A glutamine on the face of a helix sits in the middle of this site, where the starting nanobody meets it with both polar and hydrophobic side chains. The target is a phage gp6-like head-tail connector protein from Paracoccaceae, possibly just one domain of it.

Target sequence: MISLDEAKLHLRITEDDLNAEIVQMIAAATDHLASIGITSSCDPVPPAVKRAALLLVDHFFQWSGRMGDDTAPPFPPVINRLIAPYREIAL

Starting nanobody: QVQLVESGGGLVQAGGSLRLSCAASGFTVKVISMGWYRQAPGKEREFVAAIITADDDTYYADSVKGRFTISRDNAKNTVYLQMNSLKPEDTAVYYCAVFGTTRRSPFRIYGYWGQGTQVTVSS

Here is the predicted structure of the unmutated complex.
Amino acid sequence: MISLDEAKLHLRITEDDLNAEIVQMIAAATDHLASIGITSSCDPVPPAVKRAALLLVDHFFQWSGRMGDDTAPPFPPVINRLIAPYREIAL
Amino acid sequence: QVQLVESGGGLVQAGGSLRLSCAASGFTVKVISMGWYRQAPGKEREFVAAIITADDDTYYADSVKGRFTISRDNAKNTVYLQMNSLKPEDTAVYYCAVFGTTRRSPFRIYGYWGQGTQVTVSS
Repeated sequence: MISLDEAKLHLRITEDDLNAEIVQMIAAATDHLASIGITSSCDPVPPAVKRAALLLVDHFFQWSGRMGDDTAPPFPPVINRLIAPYREIAL
Repeated sequence: QVQLVESGGGLVQAGGSLRLSCAASGFTVKVISMGWYRQAPGKEREFVAAIITADDDTYYADSVKGRFTISRDNAKNTVYLQMNSLKPEDTAVYYCAVFGTTRRSPFRIYGYWGQGTQVTVSS
């Protein structure tokens, strides 16, 4: 869905020792989008969907290493607005 | 009772190939990625490759790009690492890793590790 380089540029990370953690945040972001109906069958991936994925990665990165399951803030509402045109209708 | 069972390691001459397998079972989390890490003696554990279960996108360390290929069998919950053009610097213990989330804490990533399989590349 997004490349490691795209995620690192967004996070302002240049070192490689965090690459493994960033890949896992990409995995979590991709899984979350899939769970809410974003099927990334489009090629290329729409820019709005890429932006939503990057915002999710940023959210996961900010909360990595935090204690407590219920203390994380909710996902930014802008994510839903970015992906709304691309969601499949579930009936 | 998560179980990760690695196989396929061994001794191989430089330029040779090996295929590692990892059969994974017993998860109570939703698996979001599977991958391989390695640790040579006296060095820190190093990321090698990962595959994202939602879209099958793959990621590689620069040191293995073009030589290693990660894949999975979705029916068997098994991840593979095809290692080609092996070099002595690839000598390490290779660890299978699986990462997952729960519905209650989708922002918390849980990691699970195998016991490792030795890969030795002789010159």

Every structure and binding outcome here is a computed prediction, with nothing measured in an assay. Residues are numbered sequentially along each chain, not by an antibody scheme, and the glutamine is the target's Gln24. All mutations are in the binder, and each trial modifies the baseline, the best design so far.

Q: Binder Lys30 forms a salt bridge with target Asp31, Ile32 rests on target Ala27, Ala28 and Asp31, and Phe99 lies against Gln24. What does K30Y/I32P/F99E do?

A: Predicted binding is far weaker, and no reliable pose emerges. Losing the charge pair or stiffening CDR1 with proline could be responsible, but the mutations cannot be separated.

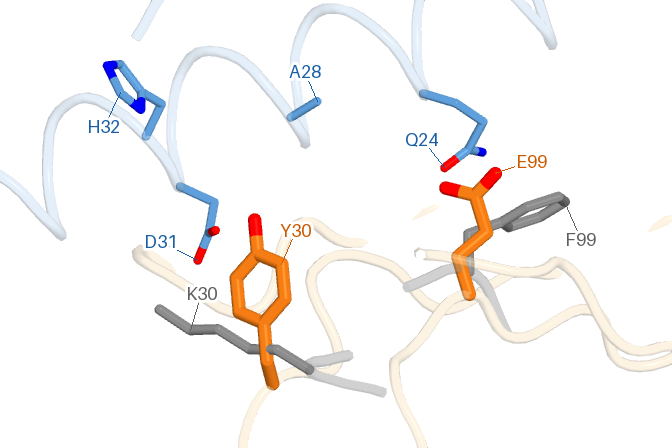
K30Y and F99E laid onto the baseline pose near target Gln24 and Asp31, with old side chains gray, new ones orange and target residues blue. Dashes in these pictures mark polar contacts in a single prediction; the text goes by what most predictions agree on, which may be fewer bonds.

Q: Binder Ser33 hydrogen-bonds to target Gln24, Ala54 touches target Thr30, and Ser105 has no steady partner. How does S33I/A54V/S105Y fare?

A: It scores below the baseline. Ile33 now lies on target Val23 and Ala27, Val54 adds Asp31, and Tyr105 reaches Asp70, while binder Ile52 and Asp55 leave Thr30 for other partners. The new packing may not repay the lost hydrogen bond.

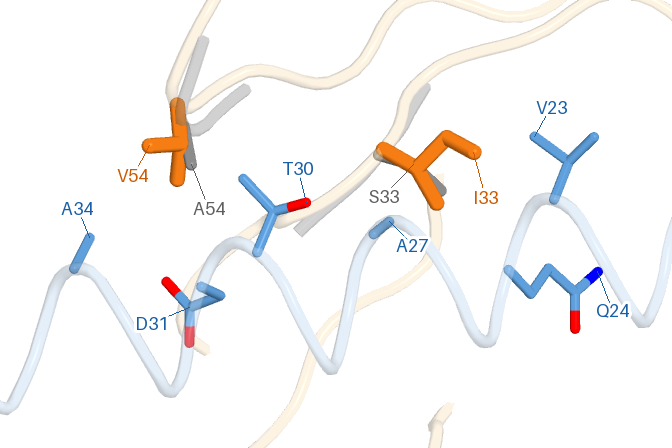
A54V and S33I beside target Val23, Gln24, Ala27, Thr30 and Asp31.

Q: Binder Ile52 sits on target Ala27 and Thr30, Asp55 touches Thr30 and hydrogen-bonds to the Met1 backbone, and Arg108 pairs with target Asp69. What follows from I52L/D55E/R108W?

A: Computed binding goes down sharply, leaving no trustworthy pose. Tryptophan cannot form the salt bridge and glutamate moves its charge farther out, so either might contribute.

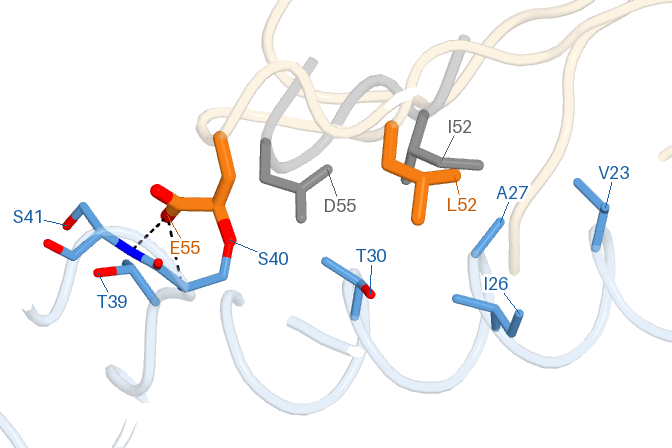
D55E and I52L near target Ile26, Ala27, Thr30 and Ser40.

Q: Binder Ser105, in CDR3, makes no lasting contact. What about S105T alone?

A: Predicted binding is about the same. Threonine finds no partner either, so its extra methyl group probably has nothing to act on.

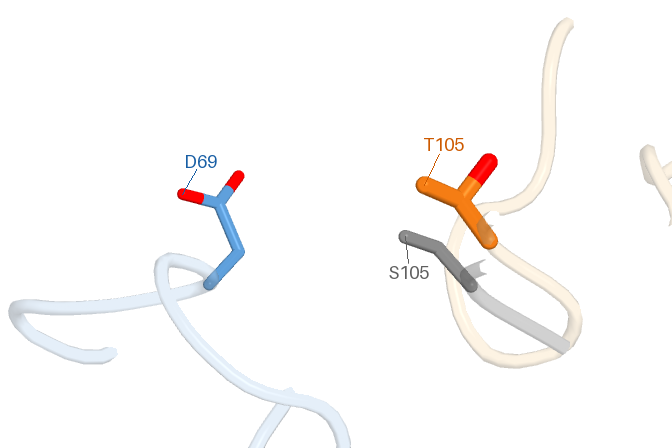
S105T with target Asp69.

Q: Binder Ile32 covers target Ala27, Ala28 and Asp31. What happens with I32M?

A: The modelled interaction gets weaker. Methionine touches the same residues, while binder Tyr37 gains a hydrogen bond to Gln24, Phe47 reaches target Val23, and Phe107 loses target Phe60. The contacts give no clear cause, though a compact, branched side chain may sit better on these small alanines.

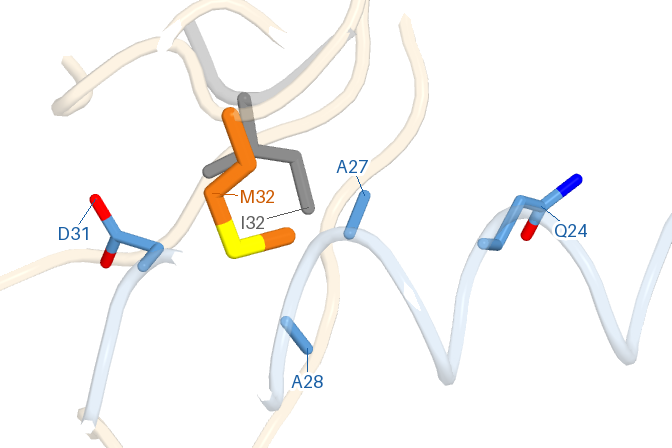
I32M against target Ala27, Ala28 and Asp31.

Q: Binder Ser33 offers its hydroxyl to target Gln24. What is the effect of S33R?

A: It is expected to reduce affinity greatly, and the binder cannot be placed with confidence. Arginine can donate hydrogen bonds too, but it is probably too long for a position this close to the helix.

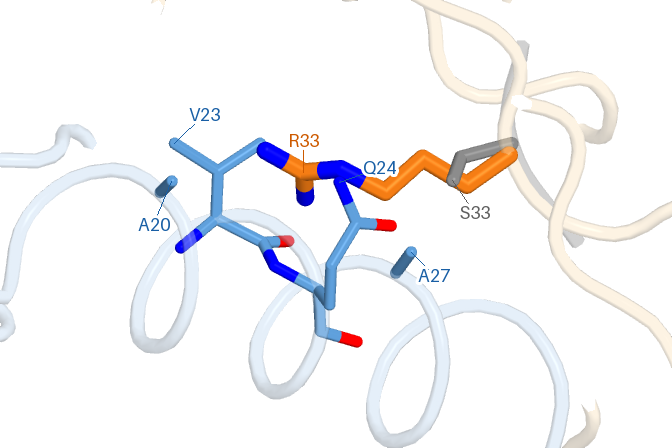
S33R laid onto the baseline pose near target Ala20, Val23, Gln24 and Ala27.

Q: Binder Thr28 has no steady contact, Asp55 meets target Met1 and Thr30, and Ile109 lies on target Gln24 and Ala28. Where does T28S/D55G/I109V land?

A: It scores far below the baseline, without a dependable pose. Each mutation trims a side chain, so lost packing or a looser CDR2 is plausible, but none is tested alone.

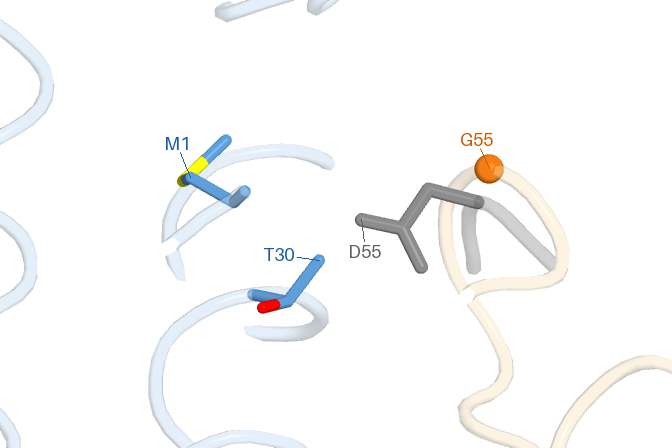
D55G laid onto the baseline pose beside target Met1 and Thr30.

Q: Binder Ile52 contacts target Ala27 and Thr30, Phe107 rests on target Phe60 and Ala72, and Arg108 pairs with Asp69. What comes of I52Y/F107H/R108K?

A: The modelled interaction gets much weaker, and the pose is uncertain. Tyrosine may crowd the helix, although the mutations in CDR3 could matter as well.

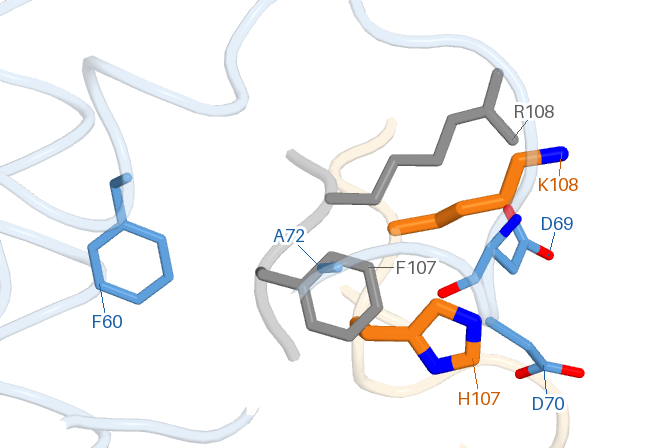
F107H and R108K laid onto the baseline pose near target Phe60, Asp69 and Ala72.

Q: Binder Ala54 touches target Thr30, Phe99 touches Gln24, and Pro106 only grazes Phe60. How does A54M/F99Y/P106G compare?

A: Predicted binding is much weaker, with no convincing placement. Trading proline for glycine may loosen CDR3, but that is a guess among simultaneous changes.

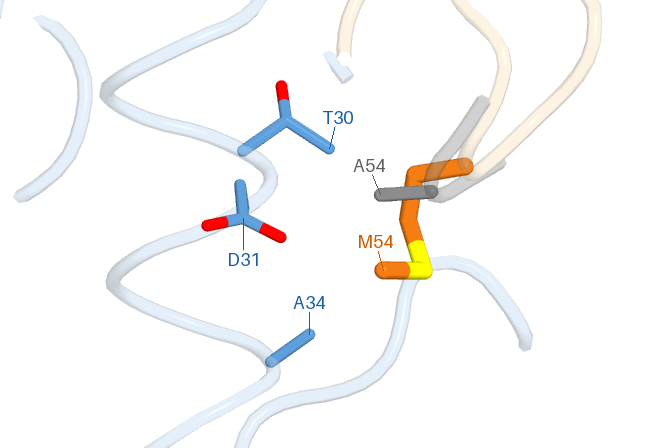
A54M near target Thr30, Asp31 and Ala34.

Q: Binder Ala54 puts only a methyl group against target Thr30. What does A54F do?

A: Computed binding hardly moves. The ring keeps Thr30 and extends to target Ala34, Thr39 and Ser40, while binder Asp55 loses its packing on Thr30. There appears to be room here, but little reward for filling it.

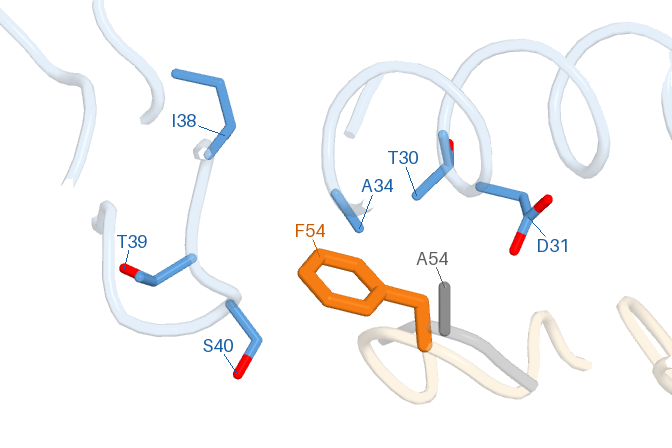
A54F among target Thr30, Ala34, Thr39 and Ser40.

Q: Binder Ser33 hydrogen-bonds to target Gln24. What happens with S33H?

A: It is expected to reduce affinity. Histidine leans on Gln24 and Ala27 without the hydrogen bond, and binder Phe47 loses target Ala20. Together with the isoleucine and arginine variants, this suggests that the position needs a small polar side chain.

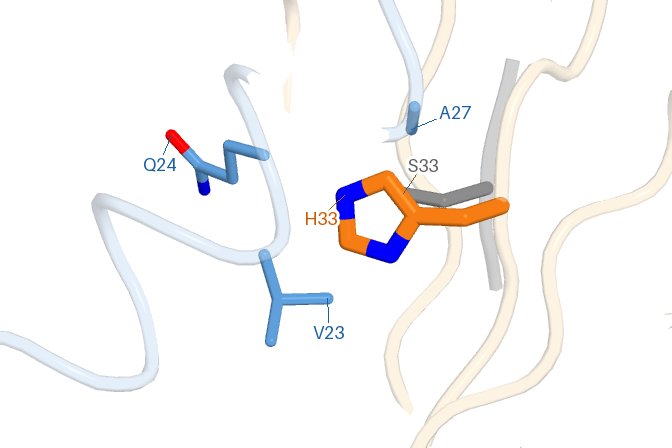
S33H beside target Val23, Gln24 and Ala27.

Q: Binder Tyr59 hydrogen-bonds to the backbone of target Ile2 and nestles against Ser3, Leu4, Val23 and Ile26. What is the result of Y59W?

A: Computed binding drops steeply, and no credible pose remains. Tryptophan lacks the hydroxyl and has a wider ring system, so it probably cannot match tyrosine's combination of backbone bond and close fit.

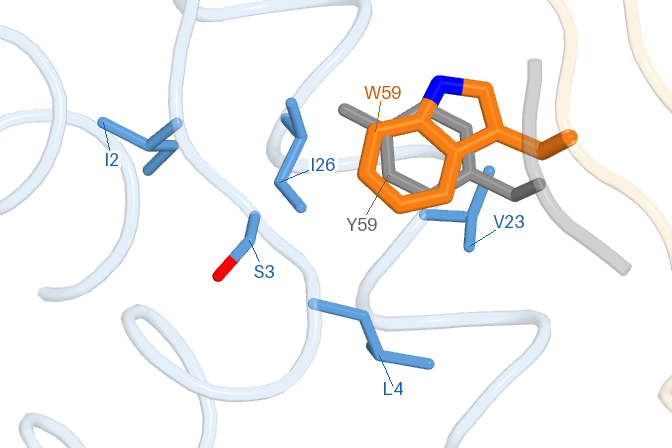
Y59W with target Ile2, Ser3, Leu4, Val23 and Ile26.

Q: Binder Ala54 touches target Thr30, Tyr59 lies between the target's N-terminal stretch and the helix, and Ile109 contacts Gln24 and Ala28. What about A54K/Y59G/I109Y?

A: This scores far below the baseline and yields no reliable complex. Glycine removes both the ring and the hydroxyl at position 59, a likely cause, though the other mutations may add to it.

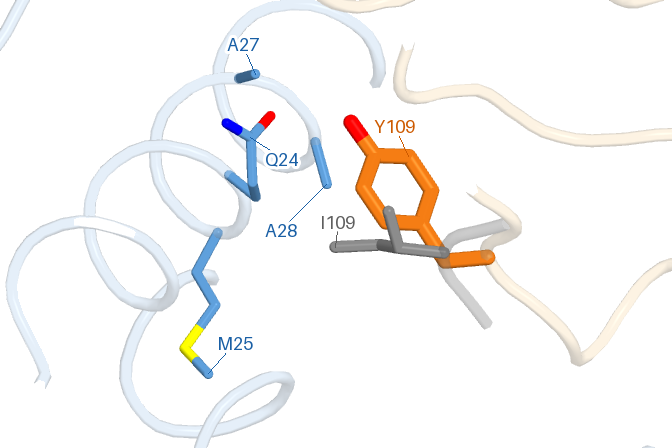
I109Y laid onto the baseline pose near target Gln24, Met25, Ala27 and Ala28.

Q: Binder Ile52 rests on target Ala27 and Thr30. How does I52F fare?

A: Predicted binding is far weaker, and the binder's position is unresolved. A rigid ring probably does not fit against this part of the helix, which agrees with the earlier variant carrying tyrosine here.

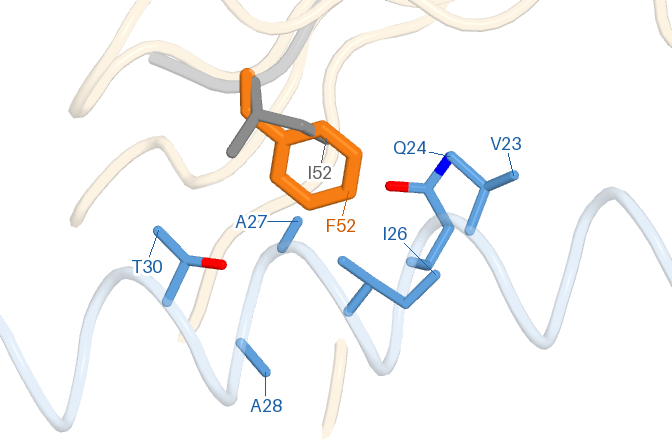
I52F laid onto the baseline pose near target Ile26, Ala27 and Thr30.

Q: Binder Tyr110 has no steady contact with the target. What does Y110N do?

A: It scores level with the baseline. Asparagine also stays out of contact, suggesting that the interface does not depend on this ring.

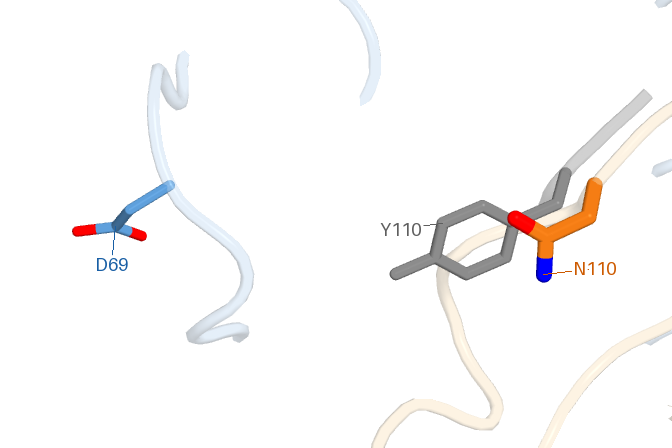
Y110N with target Asp69.

Q: Binder Phe107 lies on target Phe60 and Ala72. What follows from F107R?

A: The mutation is expected to enhance affinity, and it joins the baseline. Arginine keeps both contacts, adds packing on target His59 and Phe75, and hydrogen-bonds to His59 and the backbone of Pro73. Its long stem can lie along aromatic rings while its tip donates hydrogen bonds, which likely suits this partly polar pocket.

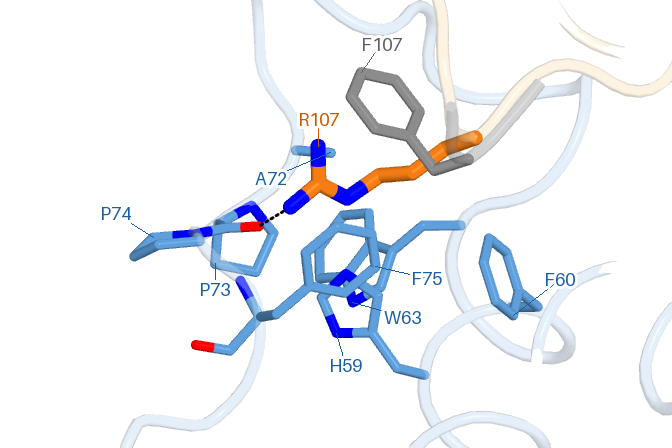
F107R among target His59, Phe60, Ala72, Pro73 and Phe75.

Q: In the baseline, now carrying Arg107, binder Phe99 rests against target Gln24. What is the effect of F99N?

A: The modelled interaction is essentially unchanged, and Phe99 stays. Asparagine still touches Gln24, and binder Ile109 picks up contact with Ala28. An aromatic ring seems optional here.

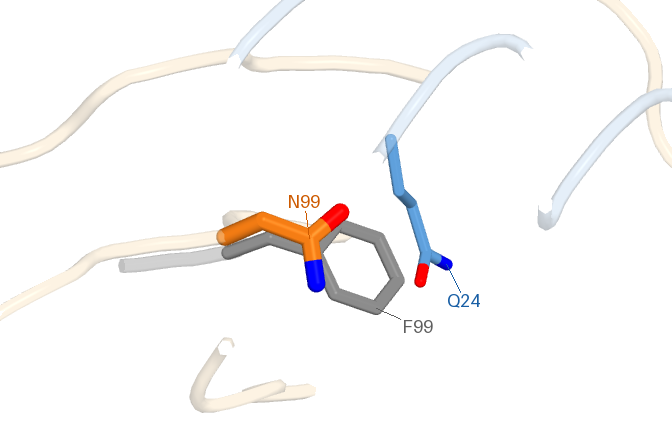
F99N beside target Gln24.

Q: Binder Ile52 contacts target Ala27 and Thr30, Asp55 meets Thr30 and the Met1 backbone, and Gly111 has no steady partner. Where does I52L/D55N/G111P land?

A: Predicted binding is stronger, and all these mutations are carried forward. Leu52 adds target Ile26, Asn55 only brushes Met1, Thr30 and Ser41, Pro111 stays clear of the target, and binder Tyr59 loses Leu4. Leucine may fit the helix better, or proline may steady CDR3, but neither is isolated. Leucine was also in the much lower-scoring I52L/D55E/R108W, so its company evidently matters.

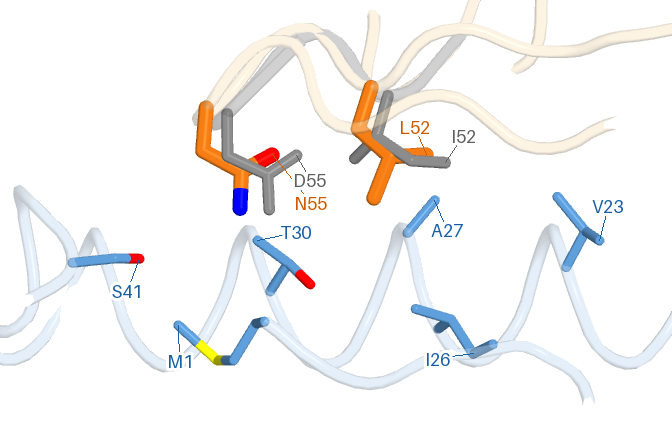
I52L and D55N near target Met1, Ile26, Ala27, Thr30 and Ser41.

Q: Binder Arg104 makes no steady contact. What happens with R104K?

A: Computed binding stays about where it was, and the baseline keeps Arg104. Lysine preserves the charge and likewise finds no partner.

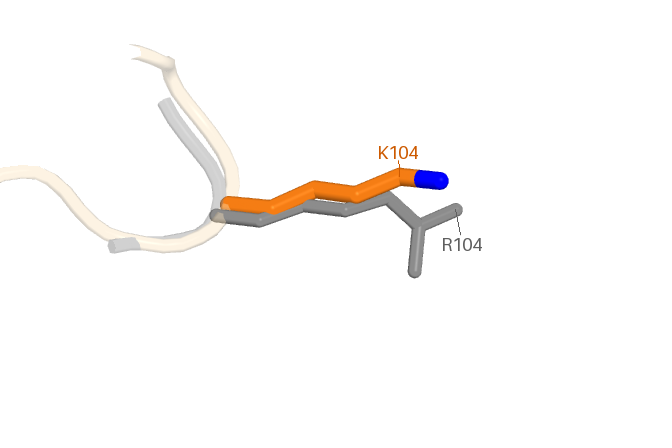
R104K, with no target residue close enough to be drawn.

The best design overall is the starting nanobody with I52L/D55N/F107R/G111P. It scores far above the start, and its predicted interface is moderately confident.

Final sequence: QVQLVESGGGLVQAGGSLRLSCAASGFTVKVISMGWYRQAPGKEREFVAAILTANDDTYYADSVKGRFTISRDNAKNTVYLQMNSLKPEDTAVYYCAVFGTTRRSPRRIYPYWGQGTQVTVSS

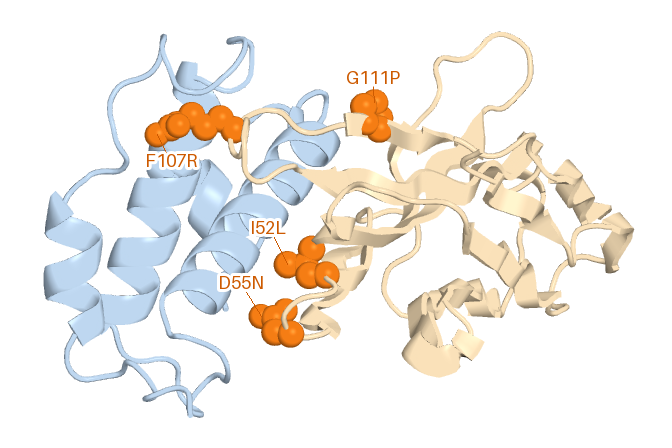
The final complex, with the target pale blue, the binder pale orange and side chains that differ from the start as orange spheres.

The predictions favor a close fit along the target helix from Ala20 to Asp31. The binder needs a small hydrogen-bonding serine at 33 for Gln24, and does best with aliphatic side chains on the surface around Ala27: isoleucine at 32 and, in the best combination, leucine at 52. Tyrosine at 59 links that helix to the backbone of target Ile2. At 107 the predictions favor arginine, which brings both packing and hydrogen bonds to the pocket around target His59, Phe60 and Pro73. Binder Lys30, paired with Asp31, and Ile109, against Gln24, persist in the final interface, though neither is tested alone.

The changes to avoid, by these predictions, are larger side chains at binder position 33, aromatic rings at 52, methionine at 32 and replacement of Tyr59. Positions 54, 99, 104, 105 and 110 each tolerate the single mutation tried, without a computed gain. Added contact alone is a poor guide here, and the favored side chains match both the available space and the target's hydrogen-bonding groups.